Antibody side chains against the LexA repressor

An arginine on one of the target's helices sits amid the starting antibody's contacts, with both acidic and nonpolar side chains against it. The target is the LexA repressor of Caldicellulosiruptor saccharolyticus, and the binder is an antibody Fv. All structures and binding effects here are computed predictions, not measurements.

Target: MKKQLTKKQEEILEFIKKRIKEKGYPPAVREICEATGLKSTSTVHGHLTRLEKKGYIRRDPSKPRAIEIVDDDFYVHRNVIRLPLVGKVTAGEPILAVENIEDTITLPYDLVGTEDAFLLRVKGDSMIDAGIFDNDIIIVKRQNVAENGDIVVALIDDEATVKRFFKESDHIRLQPENKAMEPIIVKDVKILGKVIGLIRRM

Starting design: VH: DVQLQESGPSLVKPSQTLSLTCSVTGDISDFFEWSWIRKFPGNRLEYMGFVDEEGNTYYNPSLKSRISITRDTSKNQYYLDLNSVTTEDTATYYCANMILDYWGQGTLVTVSA VL: DIVLTQSPATLSVTPGNSVSLSCRASQSVRDLLHWYQQKSHESPRLLIKYASQLESGIPSRFSGSGSGTDFTLSINSVETEDFGMYFCQQGRYDPDTFGGGTKLEIK

Modelled complex:
Amino acid sequence: MKKQLTKKQEEILEFIKKRIKEKGYPPAVREICEATGLKSTSTVHGHLTRLEKKGYIRRDPSKPRAIEIVDDDFYVHRNVIRLPLVGKVTAGEPILAVENIEDTITLPYDLVGTEDAFLLRVKGDSMIDAGIFDNDIIIVKRQNVAENGDIVVALIDDEATVKRFFKESDHIRLQPENKAMEPIIVKDVKILGKVIGLIRRM
Amino acid sequence: DVQLQESGPSLVKPSQTLSLTCSVTGDISDFFEWSWIRKFPGNRLEYMGFVDEEGNTYYNPSLKSRISITRDTSKNQYYLDLNSVTTEDTATYYCANMILDYWGQGTLVTVSA
Amino acid sequence: DIVLTQSPATLSVTPGNSVSLSCRASQSVRDLLHWYQQKSHESPRLLIKYASQLESGIPSRFSGSGSGTDFTLSINSVETEDFGMYFCQQGRYDPDTFGGGTKLEIK
């Protein structure tokens, strides 16, 4: 019932899908020629037009490289997720309590990978050697455990801090990624989550 | 700049084969696929099928045992054959390009004893 | 086959007034819905493609809207040259199918 593709059209569509998944943008027409063995860009344009007519792609002539896959299954994991931006961490309260949330930001689900996450604005420079700068927004997966080498958000003296976590023989070392700063050594610590990404406005 | 023109008989007897030609002139280098569409008395349009520059075809299932669409690449001509016609096949027949923005003028074919 | 139902069958309008023509699909065709005009003794002429994209050379008084199953062709300030038949066509499913048409005539 859906319009059928020829073998060549399937090859072209799969190549476009593969390129978008690998590089985040569609291939040029010449790259399609090379990948599919077609001899001319005119023939590729004909196939692209038929793919568009059949509803498998869309092109926007006002935008360069504007081939878009029209397939709900191709983009199904591109759903969005709304994550709270936490402003204050208060001891004894749930991290996601309404009074702690200063904003909500919508992100692609693929960027986050989990519903159980929150965002936190970085203050200071304790992680500059890990590429995390003042005013970055970090994506934090909610969890109360960590593995050696994880970058975590932890509560120290009722304040959130971002450090690299190491469990050593008789203590926990929270390591700043900044040569000018000393590690924090504690016997126990409350982990609020693991940093899994960051957002930086330039 | 591109023109399509249908030609063929205007009268065909029941049980015979209806044969039409679409002749295309102008710059068709960007054209890929050629379609046949018919319009019955009473303004009902039916998409019949296509042939493309690679020789692939599609036929409407309602016609699949009776329809053949072919091409002569040296003449820029495209052919419709519809076998075993009945009076129900009386219609105006059009050829058109892939995106149906270029149409021939249409040719009325009457199927009558 | 996808059935496209056009309404009304006939629409009488005084030039200068605006009209809307309806096309309803028996199942979703997303935006793969196209509109054609056919005047007496002429071939169909593509007006709108992909529900809302105006074809090159078509006056801006024509516009299309809708997605899924319900589609509308709008003509702002109808001109005498606009009278004739209007057809919708879906391209999502084989075979392509057309609506039964709306005749736009002078009141």
């Amino acid at each position: 019932m859906k319009k059928q593709l020829t073998k060549k059209q399937e090859e072209i569509l799969e190549f476009i899908k593969k390129r978008i998944k690998e590089k985040g943008y569609p291939p040029a027409v010449r790259e399609i020629c090379e990948a599919t063995g077609l001899k001319s860009t005119s023939t590729v344009h004909g196939h692209l037009t038929r793919l568009e007519k059949k509803g498998y792609i869309r092109r926007d002539p006002s935008k360069p490289r504007a081939i878009e896959i029209v397939d709900d299954d191709f983009y199904v994991h591109r759903n969005v997720i709304r994550l709270p931006l936490v402003g204050k961490v208060t001891a004894g309260e749930p991290i996601l309590a309404v009074e702690n949330i200063e904003d909500t930001i919508t992100l692609p689900y693929d960027l986050v990978g989990t519903e159980d996450a929150f965002l936190l604005r970085v203050k200071g420079d304790s992680m500059i050697d890990a590429g995390i700068f003042d005013n970055d927004i970090i994506i934090v997966k909610r969890q109360n455990v960590a593995e050696n080498g994880d970058i975590v958000v932890a509560l120290i003296d009722d304040e959130a801090t971002v450090k690299r976590f190491f469990k050593e023989s008789d203590h926990i070392r929270l390591q700043p990624e900044n040569k000018a700063m000393e590690p924090i050594i504690v016997k126990d610590v409350k982990i609020l989550g693991k940093v899994i990404g960051l957002i930086r406005r330039m | 700049d591109v023109q399509l023109q249908e030609s063929g008989p205007s009268l065909v007897k029941p049980s015979q084969t209806l044969s039409l030609t679409c002749s295309v002139t102008g710059d068709i280098s960007d054209f890929f696929e050629w379609s046949w569409i018919r319009k019955f008395p009473g303004n009902r349009l039916e998409y019949m099928g296509f042939v493309d520059e690679e020789g692939n075809t599609y036929y409407n299932p309602s016609l699949k045992s009776r329809i053949s669409i072919t091409r002569d690449t040296s003449k820029n001509q495209y052919y419709l054959d519809l076998n075993s016609v009945t009076t129900e096949d009386t219609a105006t027949y059009y050829c058109a390009n892939m995106i149906l923005d270029y149409w021939g003028q249409g040719t009325l074919v009457t199927v009558s004893a | 086959d996808i059935v496209l139902t056009q309404s009304p069958a006939t629409l009488s309008v005084t030039p200068g007034n605006s009209v809307s023509l309806s096309c309803r699909a028996s199942q979703s065709v997303r935006d793969l819905l196209h509109w054609y005009q056919q005047k007496s003794h002429e071939s169909p002429r593509l007006l709108i493609k992909y529900a809302s994209q105006l074809e090159s050379g078509i006056p801006s008084r024509f516009s299309g809207s809708g997605s899924g199953t319900d589609f509308t062709l709008s003509i702002n300030s109808v001109e005498t040259e606009d009278f004739g038949m209007y057809f919708c066509q879906q391209g999502r499913y084989d075979p392509d199918t057309f609506g039964g048409g709306t005749k736009l005539e002078i009141k």

Numbering runs sequentially along each chain. Binder residues are marked VH or VL, and unmarked residues belong to the target. That arginine, Arg50, initially meets VH Phe32, Glu33, Phe50, Asp52 and Met98, while CDR-L3 lies along the target's N-terminus. Each variant makes one swap in the best design so far.

1. What does VH N56R do to predicted affinity? Result: It lowers it. VH Asn56 in CDR-H2 rests against Thr6, and with arginine there the complex cannot be modeled reliably. The longer side chain may not fit this arrangement. The starting design stays.

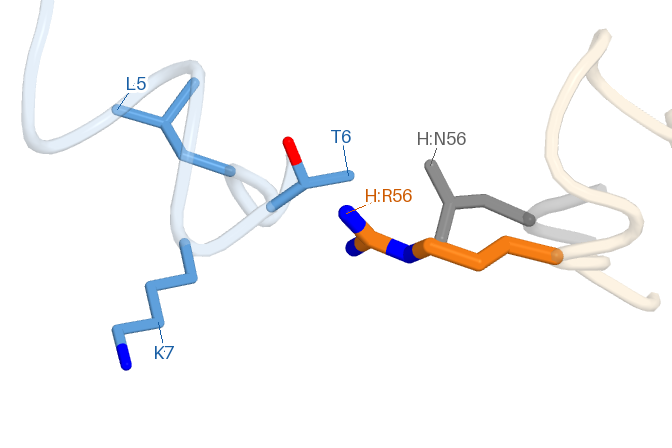
VH N56R laid onto the earlier pose near Leu5, Thr6 and Lys7, with the old side chain gray, the new one orange and target residues blue. Here and below, any dashes link polar atoms that lie close in one sampled model; the discussion ignores those that don't recur across predictions.

2. Is the VL D94Y variant predicted to bind better, worse or the same? Result: Worse. VL Asp94 in CDR-L3 makes a backbone hydrogen bond with Met1 and lies against Lys3. Tyrosine leaves the binding position uncertain, perhaps because a bulky neutral ring suits this positive segment less than a small acid does.

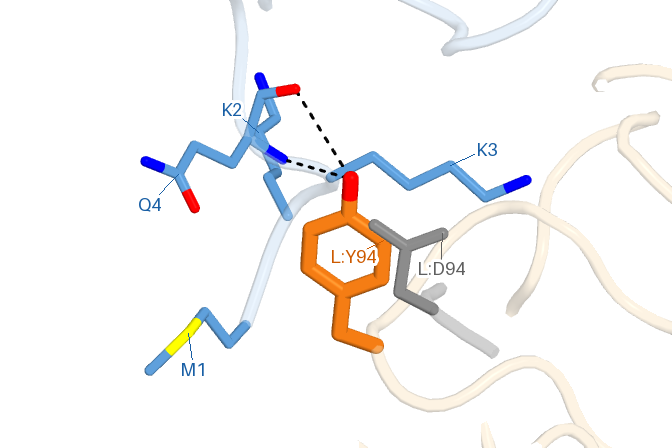
VL D94Y beside Met1, Lys2, Lys3 and Gln4.

3. How would VH M98D change the modeled interaction? Result: It would strengthen it, and the swap is kept. In CDR-H3, methionine lies against Thr49 and Arg50, whereas aspartate both touches Arg50 and forms a salt bridge with it, a plausible source of the gain. The binder also shifts. VH Glu33 trades Arg50 for Lys54, VH Asp30 gains a backbone hydrogen bond with Arg50, and VH Phe50 meets Gln4. VH Glu54 loses its bond to His47, and VH Asn56 leaves Thr6.

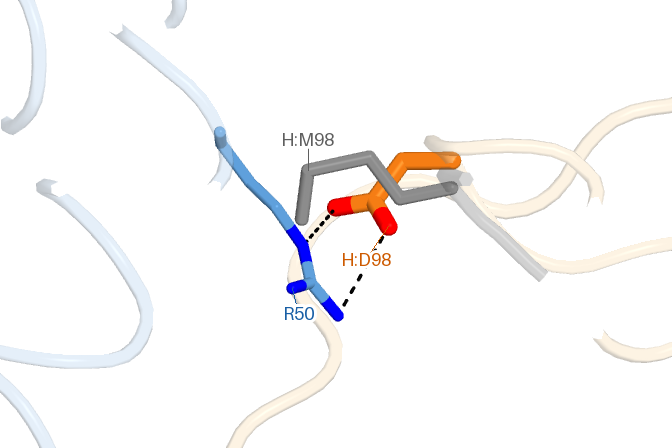
VH M98D beside Arg50, with the old binder laid onto the new pose.

4. Suppose VL D31E were present. Would predicted binding be poorer? Result: No, about as good as before. Since the shift, VL Asp31 in CDR-L1 has no stable partner. The longer glutamate reaches Arg58, but this salt bridge brings no clear benefit, and the swap is not kept.

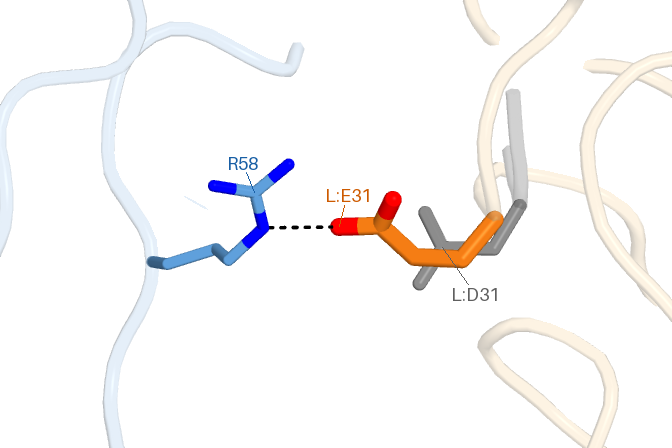
VL D31E beside Arg58.

5. Is this binder improved by VH D98N? Result: It appears not; predicted binding worsens. Asparagine is close to aspartate in size but uncharged, and it loses the hold on Arg50. VL Asp31 regains a salt bridge with Arg58 without making up the loss. The charge at VH 98 seems to matter.

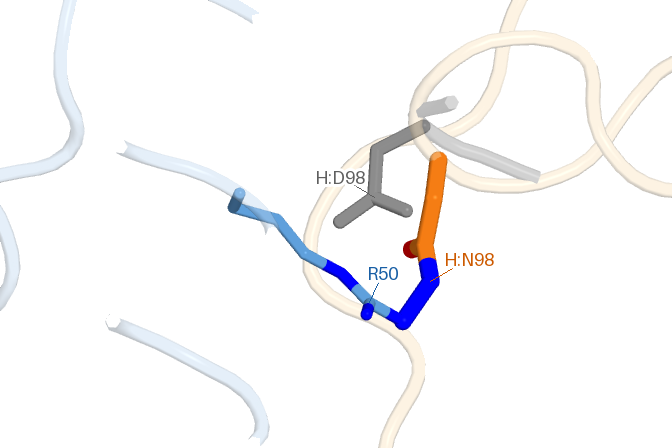
VH D98N beside Arg50.

6. What does VH E54W do to computed affinity? Result: It lowers it. VH Glu54 in CDR-H2 now lies along Lys7 and hydrogen-bonds to its backbone. Tryptophan yields no dependable model of the complex. Its large ring cannot accept a hydrogen bond as a carboxylate does, which may explain the loss.

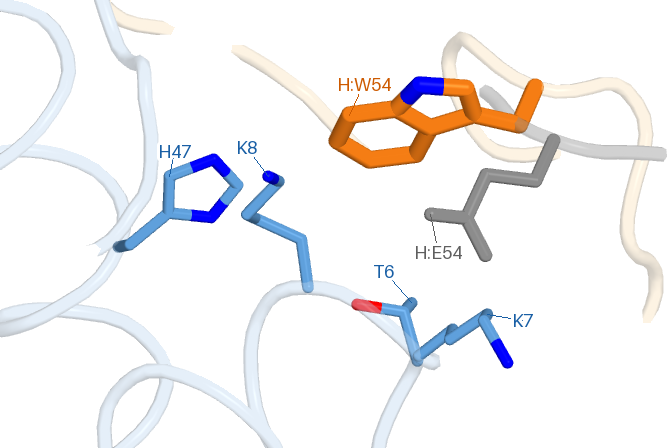
VH E54W near Thr6, Lys7, Lys8 and His47.

7. Does the VL L32I variant come out better, worse or the same in predicted binding? Result: Worse. VL Leu32 in CDR-L1 sits against Gly55, and isoleucine leaves the docking unresolved. Both are hydrophobic, so shape is the likely difference: isoleucine branches closer to the backbone.

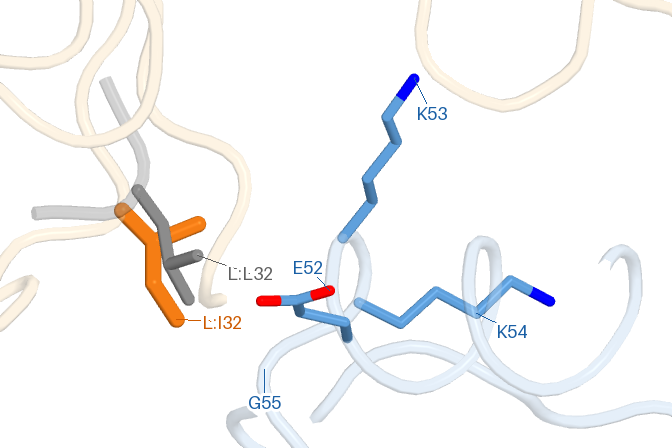
VL L32I near Glu52, Lys53, Lys54 and Gly55.

8. How would VH T57K change the predicted interaction? Result: It likely wouldn't change it. Threonine and lysine alike only graze Gln4 from CDR-H2, so the added charge finds no partner. VH Phe50 loses its contact with Gln4 at little apparent cost. Threonine stays.

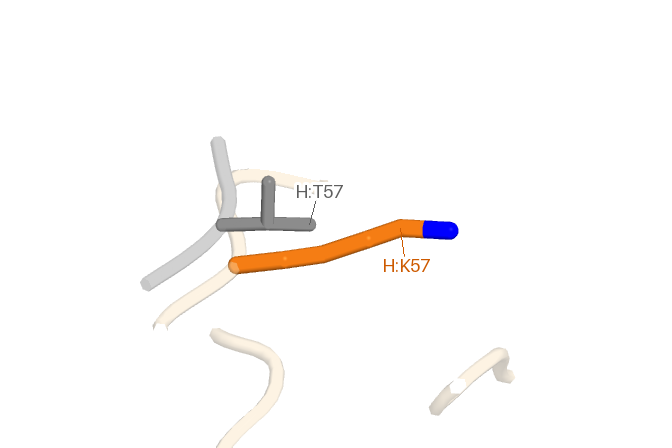
VH T57K, with no target residue close enough to be drawn.

9. With VL R30T, would the design be a poorer binder in the model? Result: Yes, a poorer one. VL Arg30 in CDR-L1 hydrogen-bonds to the backbone of Gly55. Threonine may be too short to do the same, and the variant has no well-defined placement on the target.

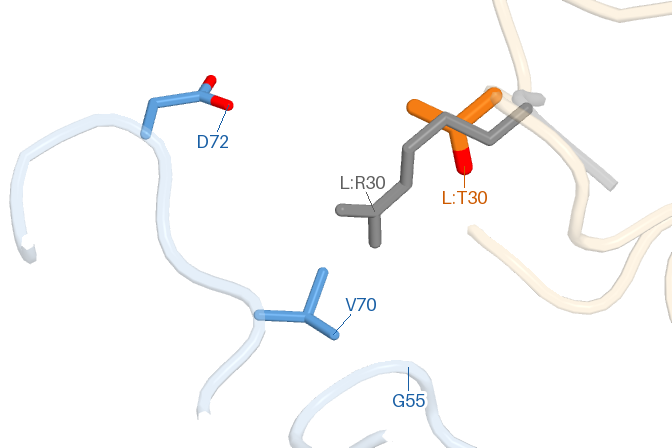
VL R30T near Gly55, Val70 and Asp72.

10. Does VH E33Y improve this binder? Result: It appears not; predicted binding worsens greatly. VH Glu33 in CDR-H1 touches Thr6 and forms a salt bridge with Lys54. With tyrosine, no trustworthy complex emerges. Lost charge and added bulk could both contribute.

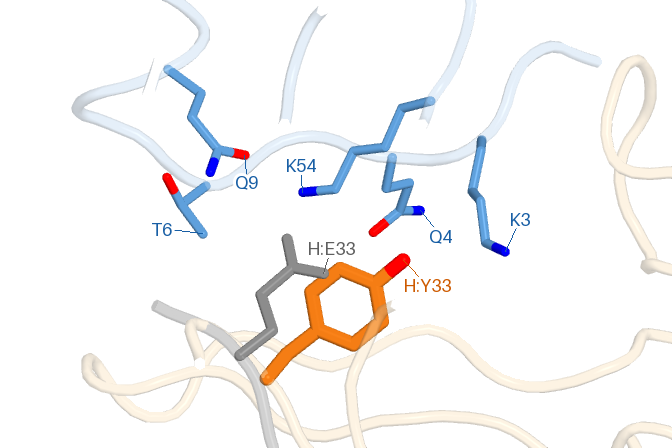
VH E33Y among Lys3, Gln4, Thr6, Gln9 and Lys54.

11. What does VH N56R do to the predicted affinity of the best design so far? Result: It raises it greatly, and the swap is kept. VH Asn56 has no lasting contact here, but arginine hydrogen-bonds to the Leu5 backbone and forms a salt bridge with Glu10. The gain comes despite VL Arg30 moving near the like-charged Arg58. This variant differs from the first only by VH M98D, so the shift that swap brings probably puts Glu10 within reach. A swap's value can depend on the rest of the design.

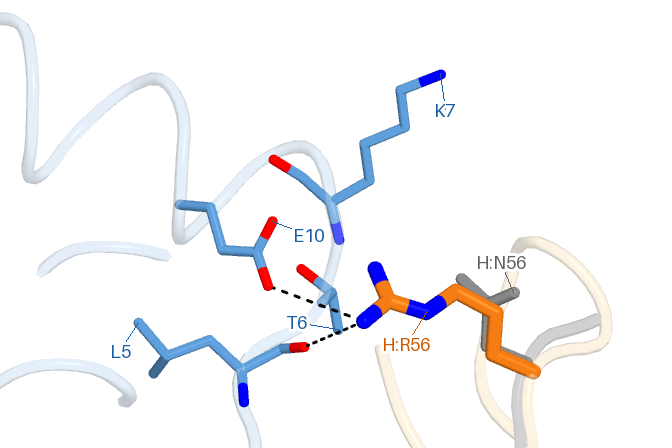
VH N56R near Leu5, Thr6, Lys7 and Glu10.

12. Is the VL R92K variant expected to bind better, worse or the same? Result: About the same. Either side chain at this CDR-L3 position only brushes Met1, Lys2, Lys3 and Lys54, and the positive charge is preserved. Arginine stays.

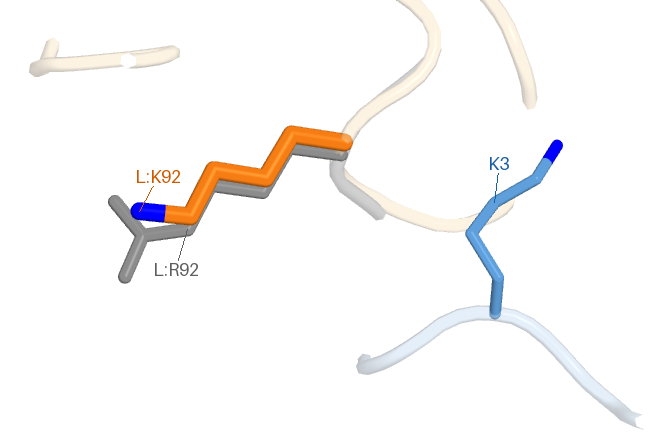
VL R92K beside Lys3.

13. How would VH R56S change the computed interaction? Result: It would weaken it. Short, neutral serine loses both the Leu5 hydrogen bond and the Glu10 salt bridge, with nothing in their place. This supports the idea that arginine's reach and charge are what help in this pose.

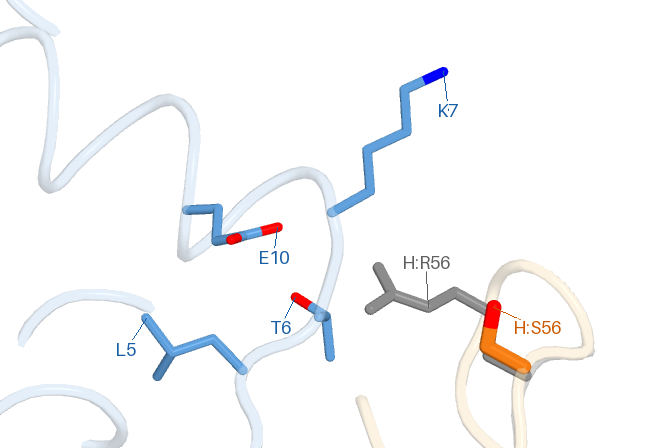
VH R56S near Leu5, Thr6, Lys7 and Glu10.

14. Suppose VH F32L were present. Would predicted binding suffer? Result: Yes, severely. The VH Phe32 ring in CDR-H1 covers Thr43, Gly46, His47 and Arg50, and with leucine the model settles on no reliable arrangement. Glycine leaves an open patch on the helix, which a broad, flat ring probably fills better than a smaller branched chain.

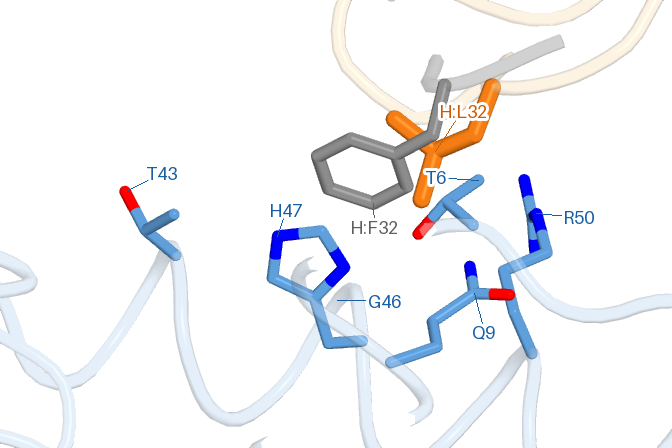
VH F32L near Thr6, Gln9, Thr43, Gly46, His47 and Arg50.

15. Is this binder improved by VH I99L? Result: It appears so; predicted binding strengthens, and the swap is kept. In CDR-H3, isoleucine lies against Arg50 and Lys53, with a backbone hydrogen bond to the latter. Leucine drops that bond but extends the packing to Thr49, while VL His34 loses touch with Lys53. Leucine's shape may better fit the nonpolar portions of these side chains.

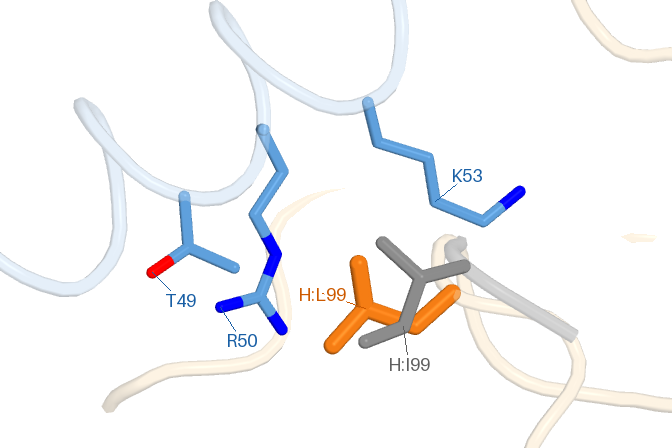
VH I99L beside Thr49, Arg50 and Lys53.

16. What does VH D98L do to modeled affinity? Result: It lowers it sharply. Leucine cannot replace aspartate's salt bridge to Arg50, and the binder's placement becomes uncertain. Methionine, asparagine and leucine all fare worse than aspartate here, pointing to a preference for negative charge.

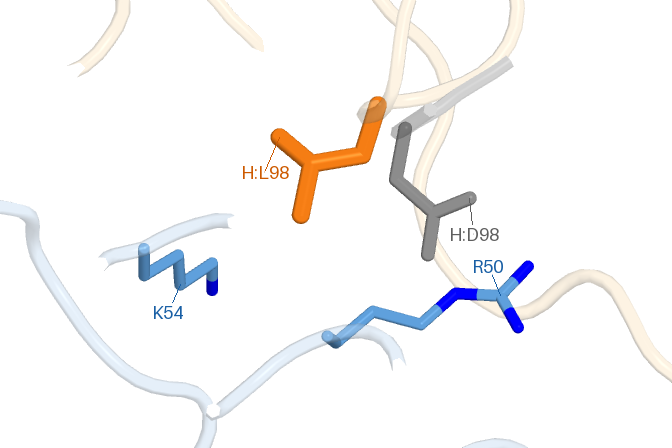
VH D98L laid onto the earlier pose near Arg50 and Lys54.

17. Is the VH L99H variant predicted to bind better, worse or the same? Result: Far worse. Histidine still touches Thr49, Arg50 and Lys53, and adds hydrogen bonds with the latter two. Elsewhere, VH Glu33 and Asp98 gain bonds to Arg50 and VL His34 returns to Lys53, but VH Asp30 and Phe32 lose their contacts with Arg50. The contacts alone do not explain so large a drop, though displacing the phenylalanine may contribute. Leucine stays.

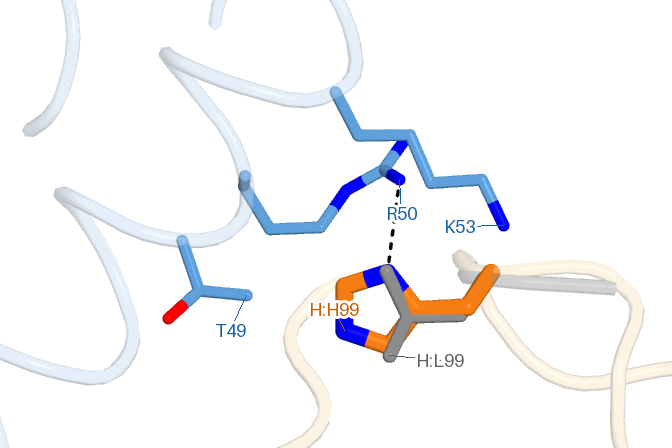
VH L99H beside Thr49, Arg50 and Lys53, with the old binder laid onto the new pose.

The best design overall is variant 15, carrying VH M98D, N56R and I99L. It is predicted to bind far better than the start, with a confidently modeled interface.

Final design: VH: DVQLQESGPSLVKPSQTLSLTCSVTGDISDFFEWSWIRKFPGNRLEYMGFVDEEGRTYYNPSLKSRISITRDTSKNQYYLDLNSVTTEDTATYYCANDLLDYWGQGTLVTVSA VL: DIVLTQSPATLSVTPGNSVSLSCRASQSVRDLLHWYQQKSHESPRLLIKYASQLESGIPSRFSGSGSGTDFTLSINSVETEDFGMYFCQQGRYDPDTFGGGTKLEIK

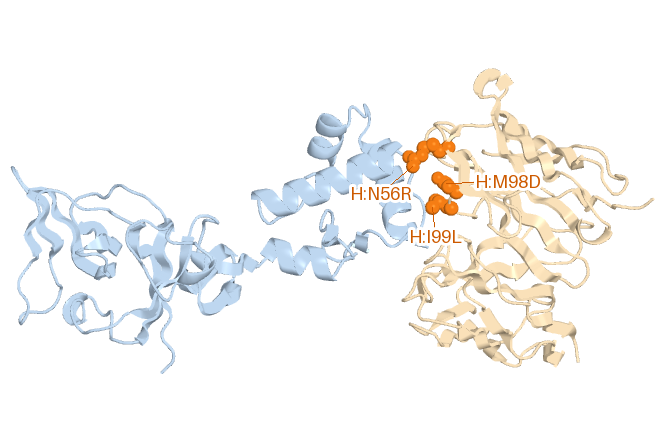
The whole final complex, with the target pale blue, the binder pale orange and side chains that differ from the start as orange spheres.

What does this target want from a binder? The predictions favor acids facing its basic residues: VH Asp98 at Arg50, VH Glu33 at Lys54, VH Glu54 along Lys7, and VL Asp94 at Lys3, where the untested VL Asp96 also forms a salt bridge. They favor close nonpolar packing on the Arg50 helix, with an aromatic ring at VH 32 and leucine at VH 99, and they prefer leucine to isoleucine at VL 32. Long, positive side chains suit particular spots: VL Arg30 at the Gly55 backbone, and VH Arg56 at Glu10 once VH Asp98 is present.

The predictions disfavor replacing the engaged acids with neutral or bulky residues, shortening those arginines, exchanging the VH 32 ring for leucine, or putting histidine at VH 99. The swaps tried at the fringe, at VL 31, VL 92 and VH 57, change little, and an extra salt bridge or hydrogen bond does not by itself mean stronger predicted binding.